Researcher: The target is the PIK helical domain of Pik1, a phosphatidylinositol 4-kinase from Schizosaccharomyces pombe.

Its sequence is: MPSSNSGNELLLRFFESAHFTSQLCVAYLSRYPNNIGIHHFLCEKLATFPYEEIEFFIPQLIHLVLNKDSESVALEEFIISQCEQNTQCALITFWYLQAHMVDLGLQPHSSCFKICKRLYNRI

The starting design, a 69-residue minibinder, is: MSPAERERLRRAILARLIATYNEVLRRNGGPGASDDVLELLEDLADIAADDPDPVATAQRFLEFLLDAN

Predicted starting complex, target first:
């Protein structure tokens, strides 16, 4: 451990270590959705985990992409890519987006509704 | 778990993470944990305390700290 090592160096080492799991990746994305410095990296990291692990987190990832303060191109692209590769992912995502559209239809001008509708049309 | 119980768990995990990191620094002659590192350890403690299996998750973090030098 270098004596002048920064927290950012330690964090990136953690993200690349064998100790960094899909659950931890989703937890970090969920807990710090607006940390631009790590957000893109973690969205790319999601693609490295087996689909069966990702399937468990689809509802949480949808919640995150709809409720982030600024739009996340990286997370949207990840979700679309998974849906294109996995019919099961597409079905799960479709059902959750439909449920959200019902709820968000009460606020049709919200960014959440706009993002939800865009994702629904792209699946 | 109540908010008070969760906070006690978080503080116990954080204390263990800090102690482990300080032991790593002691072995390497380092100057002590920087504010950036302490912020990371706080984040890890928060994540572990909210995890469905907090003990297993905290142990994973401790193993990382010991493996990373």
């Amino acid at each position: 451990m270098p004596s002048s090592n920064s927290g950012n160096e330690l964090l990136l080492r953690f993200f690349e270590s064998a100790h960094f799991t899909s659950q931890l990746c989703v937890a970090y994305l969920s807990r710090y959705p607006n940390n631009i410095g790590i957000h893109h990296f973690l969205c790319e990291k999601l693609a490295t985990f087996p689909y069966e692990e990702i399937e468990f987190f689809i509802p949480q990832l949808i919640h995150l992409v709809l409720n982030k303060d600024s739009e996340s191109v990286a997370l949207e692209e990840f979700i679309i890519s998974q849906c294109e590769q996995n019919t099961q992912c597409a079905l799960i995502t479709f059902w959750y987006l439909q449920a959200h559209m019902v709820d968000l239809g009460l606020q049709p001008h919200s960014s959440c509704f706009k993002i939800c509708k865009r994702l629904y049309n792209r699946i | 778990m109540s908010p008070a119980e969760r906070e006690r768990l978080r503080r116990a995990i954080l204390a263990r993470l800090i102690a482990t990191y300080n032991e790593v620094l002691r072995r390497n002659g380092g100057p002590g944990a920087s504010d950036d590192v302490l912020e990371l350890l706080e984040d890890l403690a928060d994540i572990a305390a909210d995890d469905p299996d907090p003990v297993a998750t905290a142990q994973r973090f401790l193993e990382f700290l010991l493996d990373a030098n």

What does the site look like?

Modeller: It is largely helical. The target presents hydrophobic L10, L11, F14 and L24, together with the more polar H19, Q23, Y28, R31 and Y32. The binder meets them mainly through helices 2 and 3. All structures and binding effects here are computed estimates, untested by experiment. Each variant is compared with the template, meaning the best design so far.

Researcher: What does L40F+R60H do to target engagement?

Modeller: It is predicted to weaken it, so the template stays. Binder L40 in helix 2 rests against target L10 and L11, and binder R60 in helix 3 against target H19 and T21. The variant has no reliable bound model, so contacts cannot show which mutation is responsible.

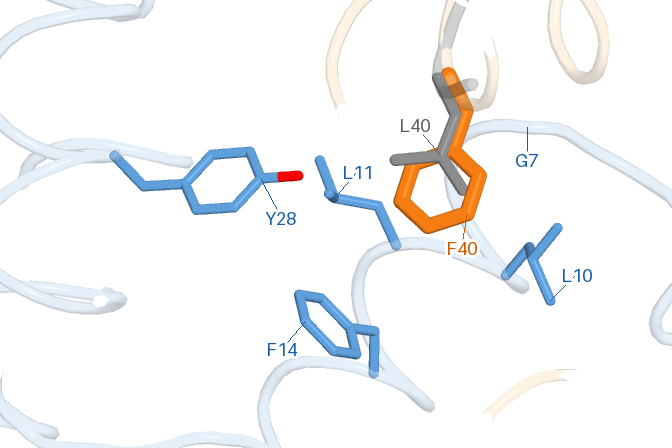
Binder mutation L40F near target L10, L11 and F14, with the old side chain gray, the new one orange and target residues blue. Here and below, any dashes link polar atoms that lie close in one sampled model; the discussion ignores those that don't recur across predictions.

Researcher: In what direction, if any, would V37T+F61W move binding?

Modeller: Sharply downward in the prediction, and neither is kept. In the template, binder V37 in helix 2 touches target L10, while binder F61 in helix 3 covers target F14 and L24. Threonine adds polarity and tryptophan adds bulk at hydrophobic contacts. Either might hurt, but the variant's placement is too uncertain to tell.

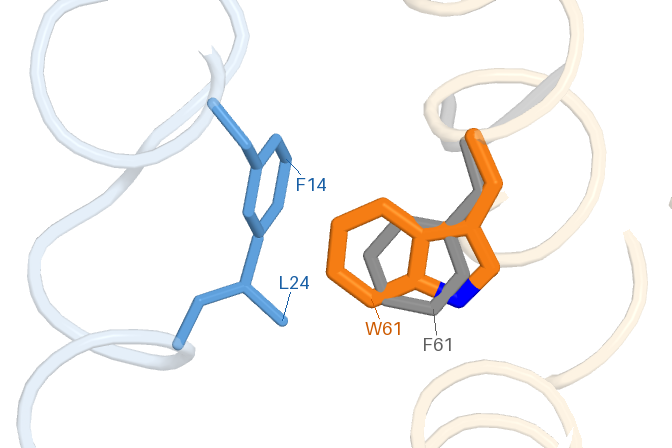
Binder mutation F61W beside target F14 and L24.

Researcher: Suppose someone swaps in Y21F+D51F. Is that an upgrade?

Modeller: No, predicted binding is more of a wash, and the template stands. Binder position 21 in helix 1 contacts target L10 with either ring. In the binder's loop, F51 gives up aspartate's hydrogen bond to target Q23 and lies against Q23, L24 and A27. Binder D50 also loses its salt bridge to target R31, so gains and losses may cancel.

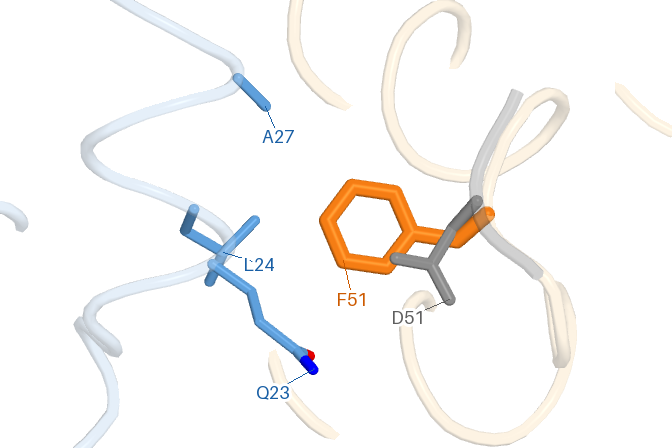
Binder mutation D51F with target Q23, L24 and A27.

Researcher: Does V37L+P52N compromise binding relative to the template?

Modeller: Yes, it is expected to, and both are dropped. Binder V37 sits against target L10, and P52 in the binder's loop only grazes target Q23. No dependable arrangement emerges for the variant, leaving the cause unresolved.

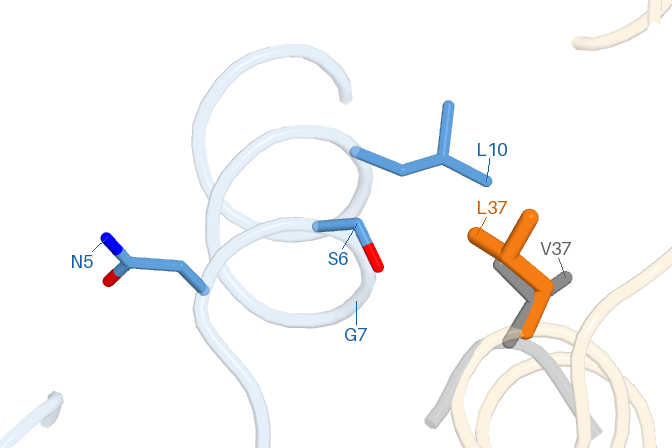
Binder mutation V37L near target N5, S6, G7 and L10.

Researcher: Predict the consequence of L40F+D51M for engagement.

Modeller: Probably stronger engagement in the model, and this becomes the template. Binder F40 retains leucine's contacts with target L10 and L11, while binder M51 replaces the hydrogen bond to target Q23 with packing. Target R31 gains a salt bridge to binder D43 and loses the one to D50. More nonpolar surface may help, though neither mutation is isolated. Since L40F also appears in the weaker pairing with R60H, its partner mutation seems to matter.

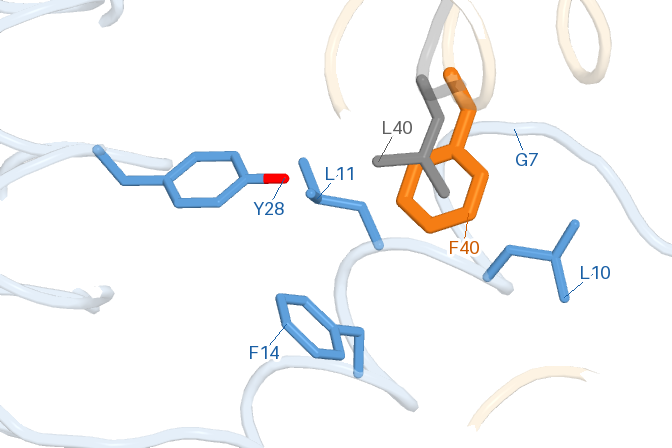
Binder mutation L40F among target G7, L10, L11, F14 and Y28.

Researcher: Which way, if any, does L25Q+F61Y+E63D move binding?

Modeller: Slightly upward, as computed, and all three carry forward. In binder helix 1, Q25 brushes target S3 and N5, where leucine has no lasting contact. Binder Y61 keeps phenylalanine's contact with target F14 but loses L24. Nearby, binder D63 settles against target H19, which the longer glutamate hardly touches. Polar side chains may suit these polar edges, but the credit cannot be divided.

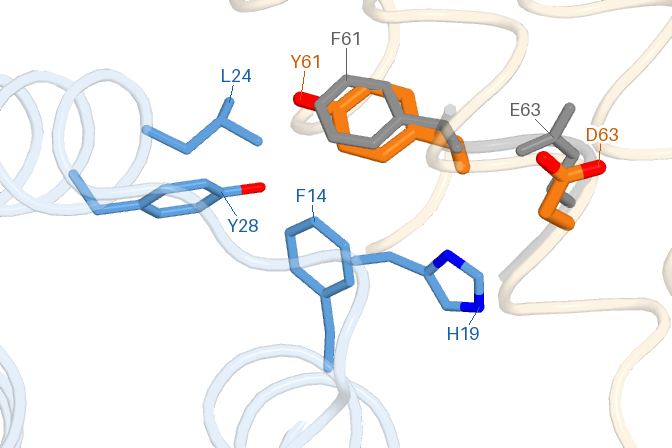
Binder mutations F61Y+E63D with target F14, H19, L24 and Y28.

Researcher: Would swapping in D43Q+R60L be an upgrade?

Modeller: Yes, a slight predicted upgrade, giving a new template. In binder helix 2, position 43 trades its salt bridge to target R31 and hydrogen bond to Y32 for a hydrogen bond to Y28 and packing against both tyrosines. Binder L60 leans on target H19, giving up arginine's hydrogen bond to that residue's backbone and its contact with T21. The new packing may offset the lost polar interactions.

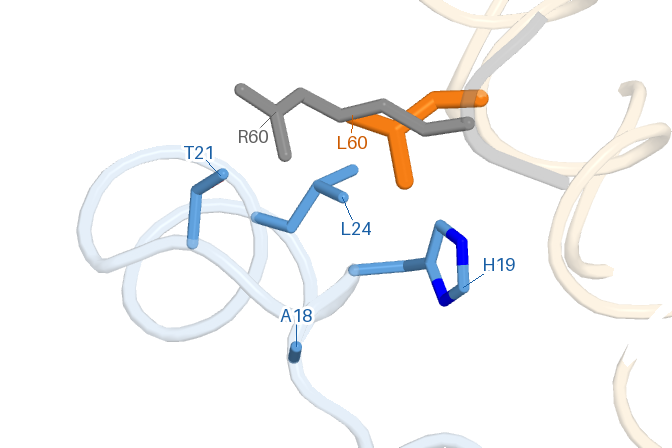
Binder mutation R60L near target H19 and T21.

Researcher: Does L60R+D67E compromise binding?

Modeller: No, it is a small modelled improvement, and both are kept. Binder R60 recovers the backbone hydrogen bond at target H19 and the contact with T21. Further along binder helix 3, E67 preserves aspartate's hydrogen bond to target H19 and adds packing, plausibly through its extra methylene. Either mutation could supply the gain.

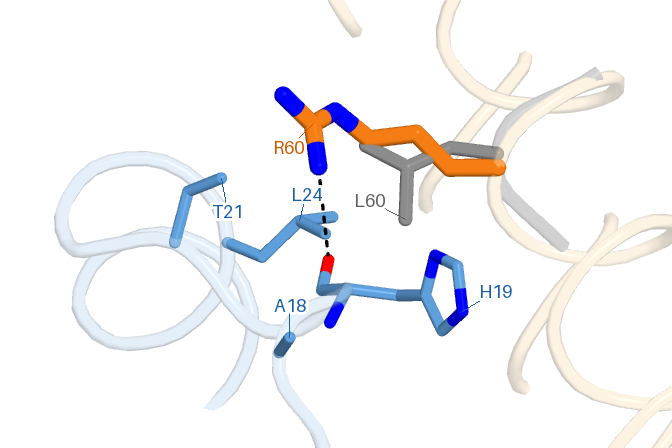
Binder mutation L60R beside target A18, H19, T21 and L24.

Researcher: What consequence would L44A have for engagement?

Modeller: Stronger engagement is predicted, and A44 joins the template. Binder L44 in helix 2 presses against target F14 and Y28, whereas alanine scarcely reaches Y28. However, binder Y61 now contacts target L24 and Y28 and hydrogen-bonds to Y28. The likely explanation is that trimming one side chain makes room for a neighbour to fit better.

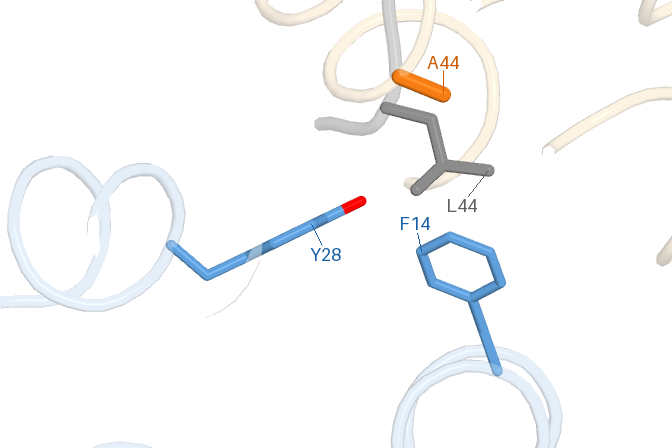
Binder mutation L44A facing target F14 and Y28.

Researcher: In what direction, if any, would R60E shift binding?

Modeller: Predicted binding stays about where it is, so R60 remains. Binder E60 hydrogen-bonds to target H19, replacing arginine's backbone bond there and losing the T21 contact. Tolerance of the reversal suggests that charge at this position matters little.

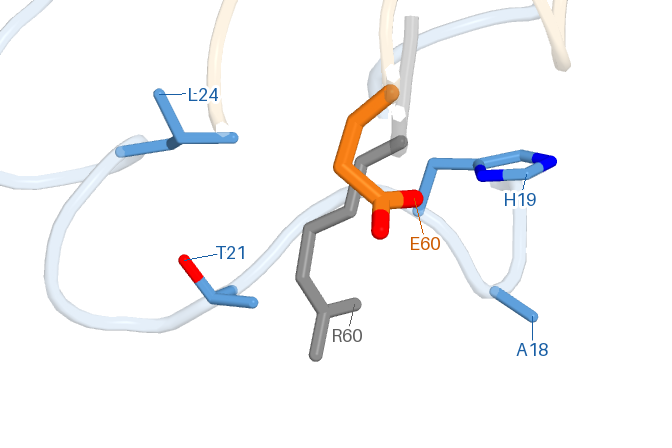
Binder mutation R60E with target H19 and T21.

Researcher: Suppose V37S+F40G goes in. Is that an upgrade?

Modeller: No, a predicted downgrade, and the template is unchanged. Binder F40 by now spans target L10, L11 and F14, while glycine makes no stable contact. Binder V37 only skims target N5, S6, G7 and L10, and serine skims just L10. Losing the ring's hydrophobic cover is a plausible cause, and glycine can also destabilize a helix, but V37S may contribute.

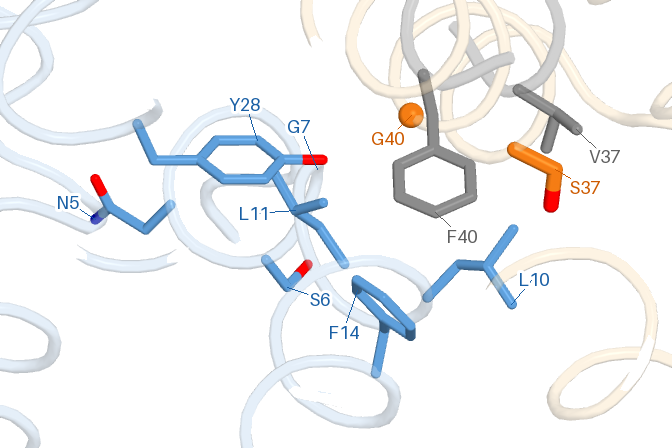
Binder mutations V37S+F40G near target G7, L10, L11 and F14.

Researcher: Is binding compromised by I47W+P52L?

Modeller: Yes, severely according to the prediction, so neither is retained. Binder I47 in helix 2 fits against target Y28 and R31, and binder P52 lightly touches target Q23. Tryptophan might crowd the interface, or losing proline might reshape the loop. Without a trustworthy bound structure, both remain guesses.

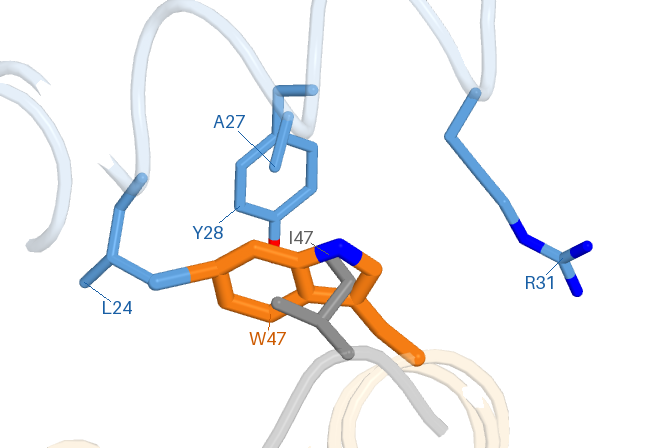
Binder mutation I47W beside target L24, A27, Y28 and R31.

Researcher: Predict how V55E+R60L+A68L affects engagement.

Modeller: Essentially no change is expected, and the template holds. All three lie in binder helix 3, where position 55 makes no persistent target contact either way. Binder L60 again exchanges arginine's backbone bond and target T21 contact for packing on H19. Binder L68 reaches target L10, whereas alanine merely brushes R13, but binder F64 loses L10. That may simply redistribute the packing.

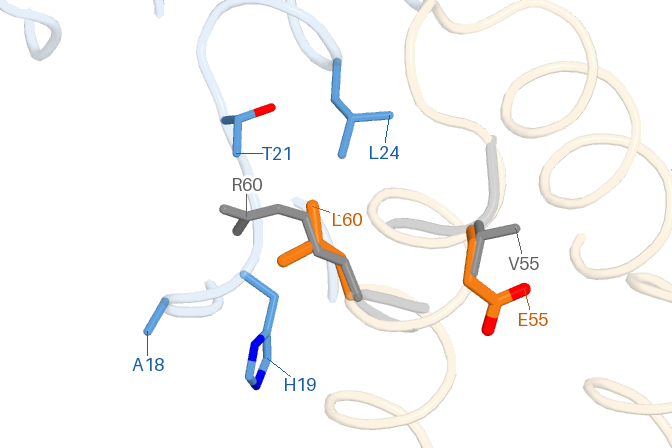
Binder mutations V55E+R60L, shown with target H19, T21 and L24.

Researcher: Which way, if any, would Q43D move binding?

Modeller: Slightly upward in the model, and it is kept. In this template, binder Q43 only grazes target R31 and Y32. Aspartate lies against R31, forms a salt bridge with it and hydrogen-bonds to Y32, which probably explains the gain. The earlier D43Q comes paired with R60L and has glutamine bonded to target Y28, so the preference may depend on its surroundings.

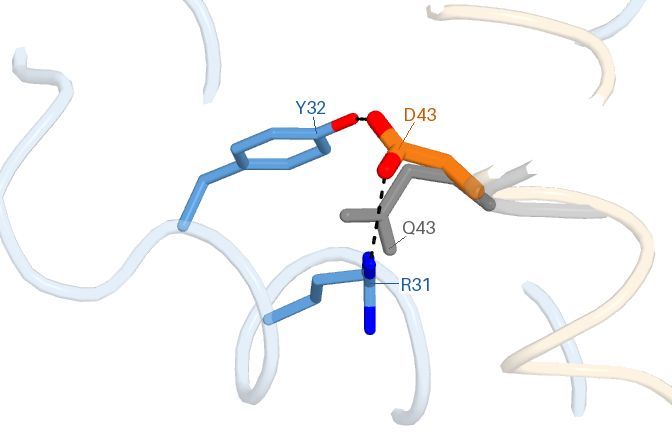
Binder mutation Q43D with target R31 and Y32.

Researcher: Which design is best overall?

Modeller: That last variant, which differs from the start by L25Q+L40F+L44A+D51M+F61Y+E63D+D67E. Its predicted binding is far better than the starting design's, and its interface is modelled with confidence.

Its sequence is: MSPAERERLRRAILARLIATYNEVQRRNGGPGASDDVLEFLEDAADIAADMPDPVATAQRYLDFLLEAN

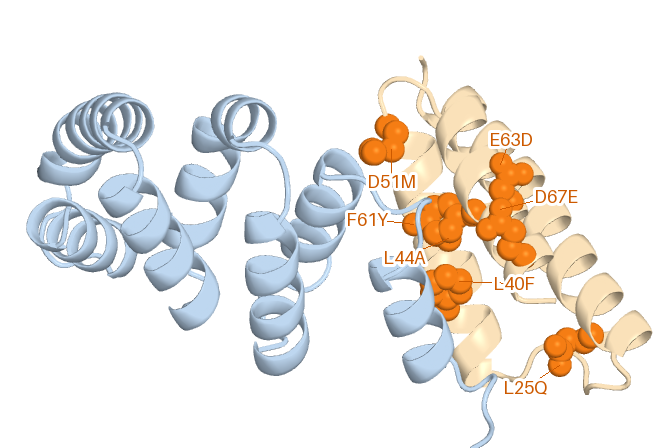
The final complex, with the target pale blue, the binder pale orange and side chains that differ from the start as orange spheres.

Researcher: What does this target want from a binder?

Modeller: The predictions favor an aromatic centre with room to settle. Binder F40 covers target L10, L11 and F14. Binder Y61 meets target F14, L24 and Y28, and binder F64, never varied here, spans target L10, R13, F14, S17 and H19. Alanine at binder position 44 appears to give Y61 space for its hydrogen bond.

Around that centre, they favor acidic binder residues at 43 and 46 facing target R31, binder I47 against target Y28 and R31, and binder M51 against target Q23 and L24. Binder R60, D63 and E67 surround target H19, although position 60 tolerates other chemistry. At the other edge, binder Q25 and D36 hydrogen-bond to target N5 and the G7 backbone, respectively.

The predictions discourage stripping the side chain from binder position 40, placing tryptophan at 47 or 61, and replacing V37 or P52. Each of those cautions comes from paired mutations, so none is established individually.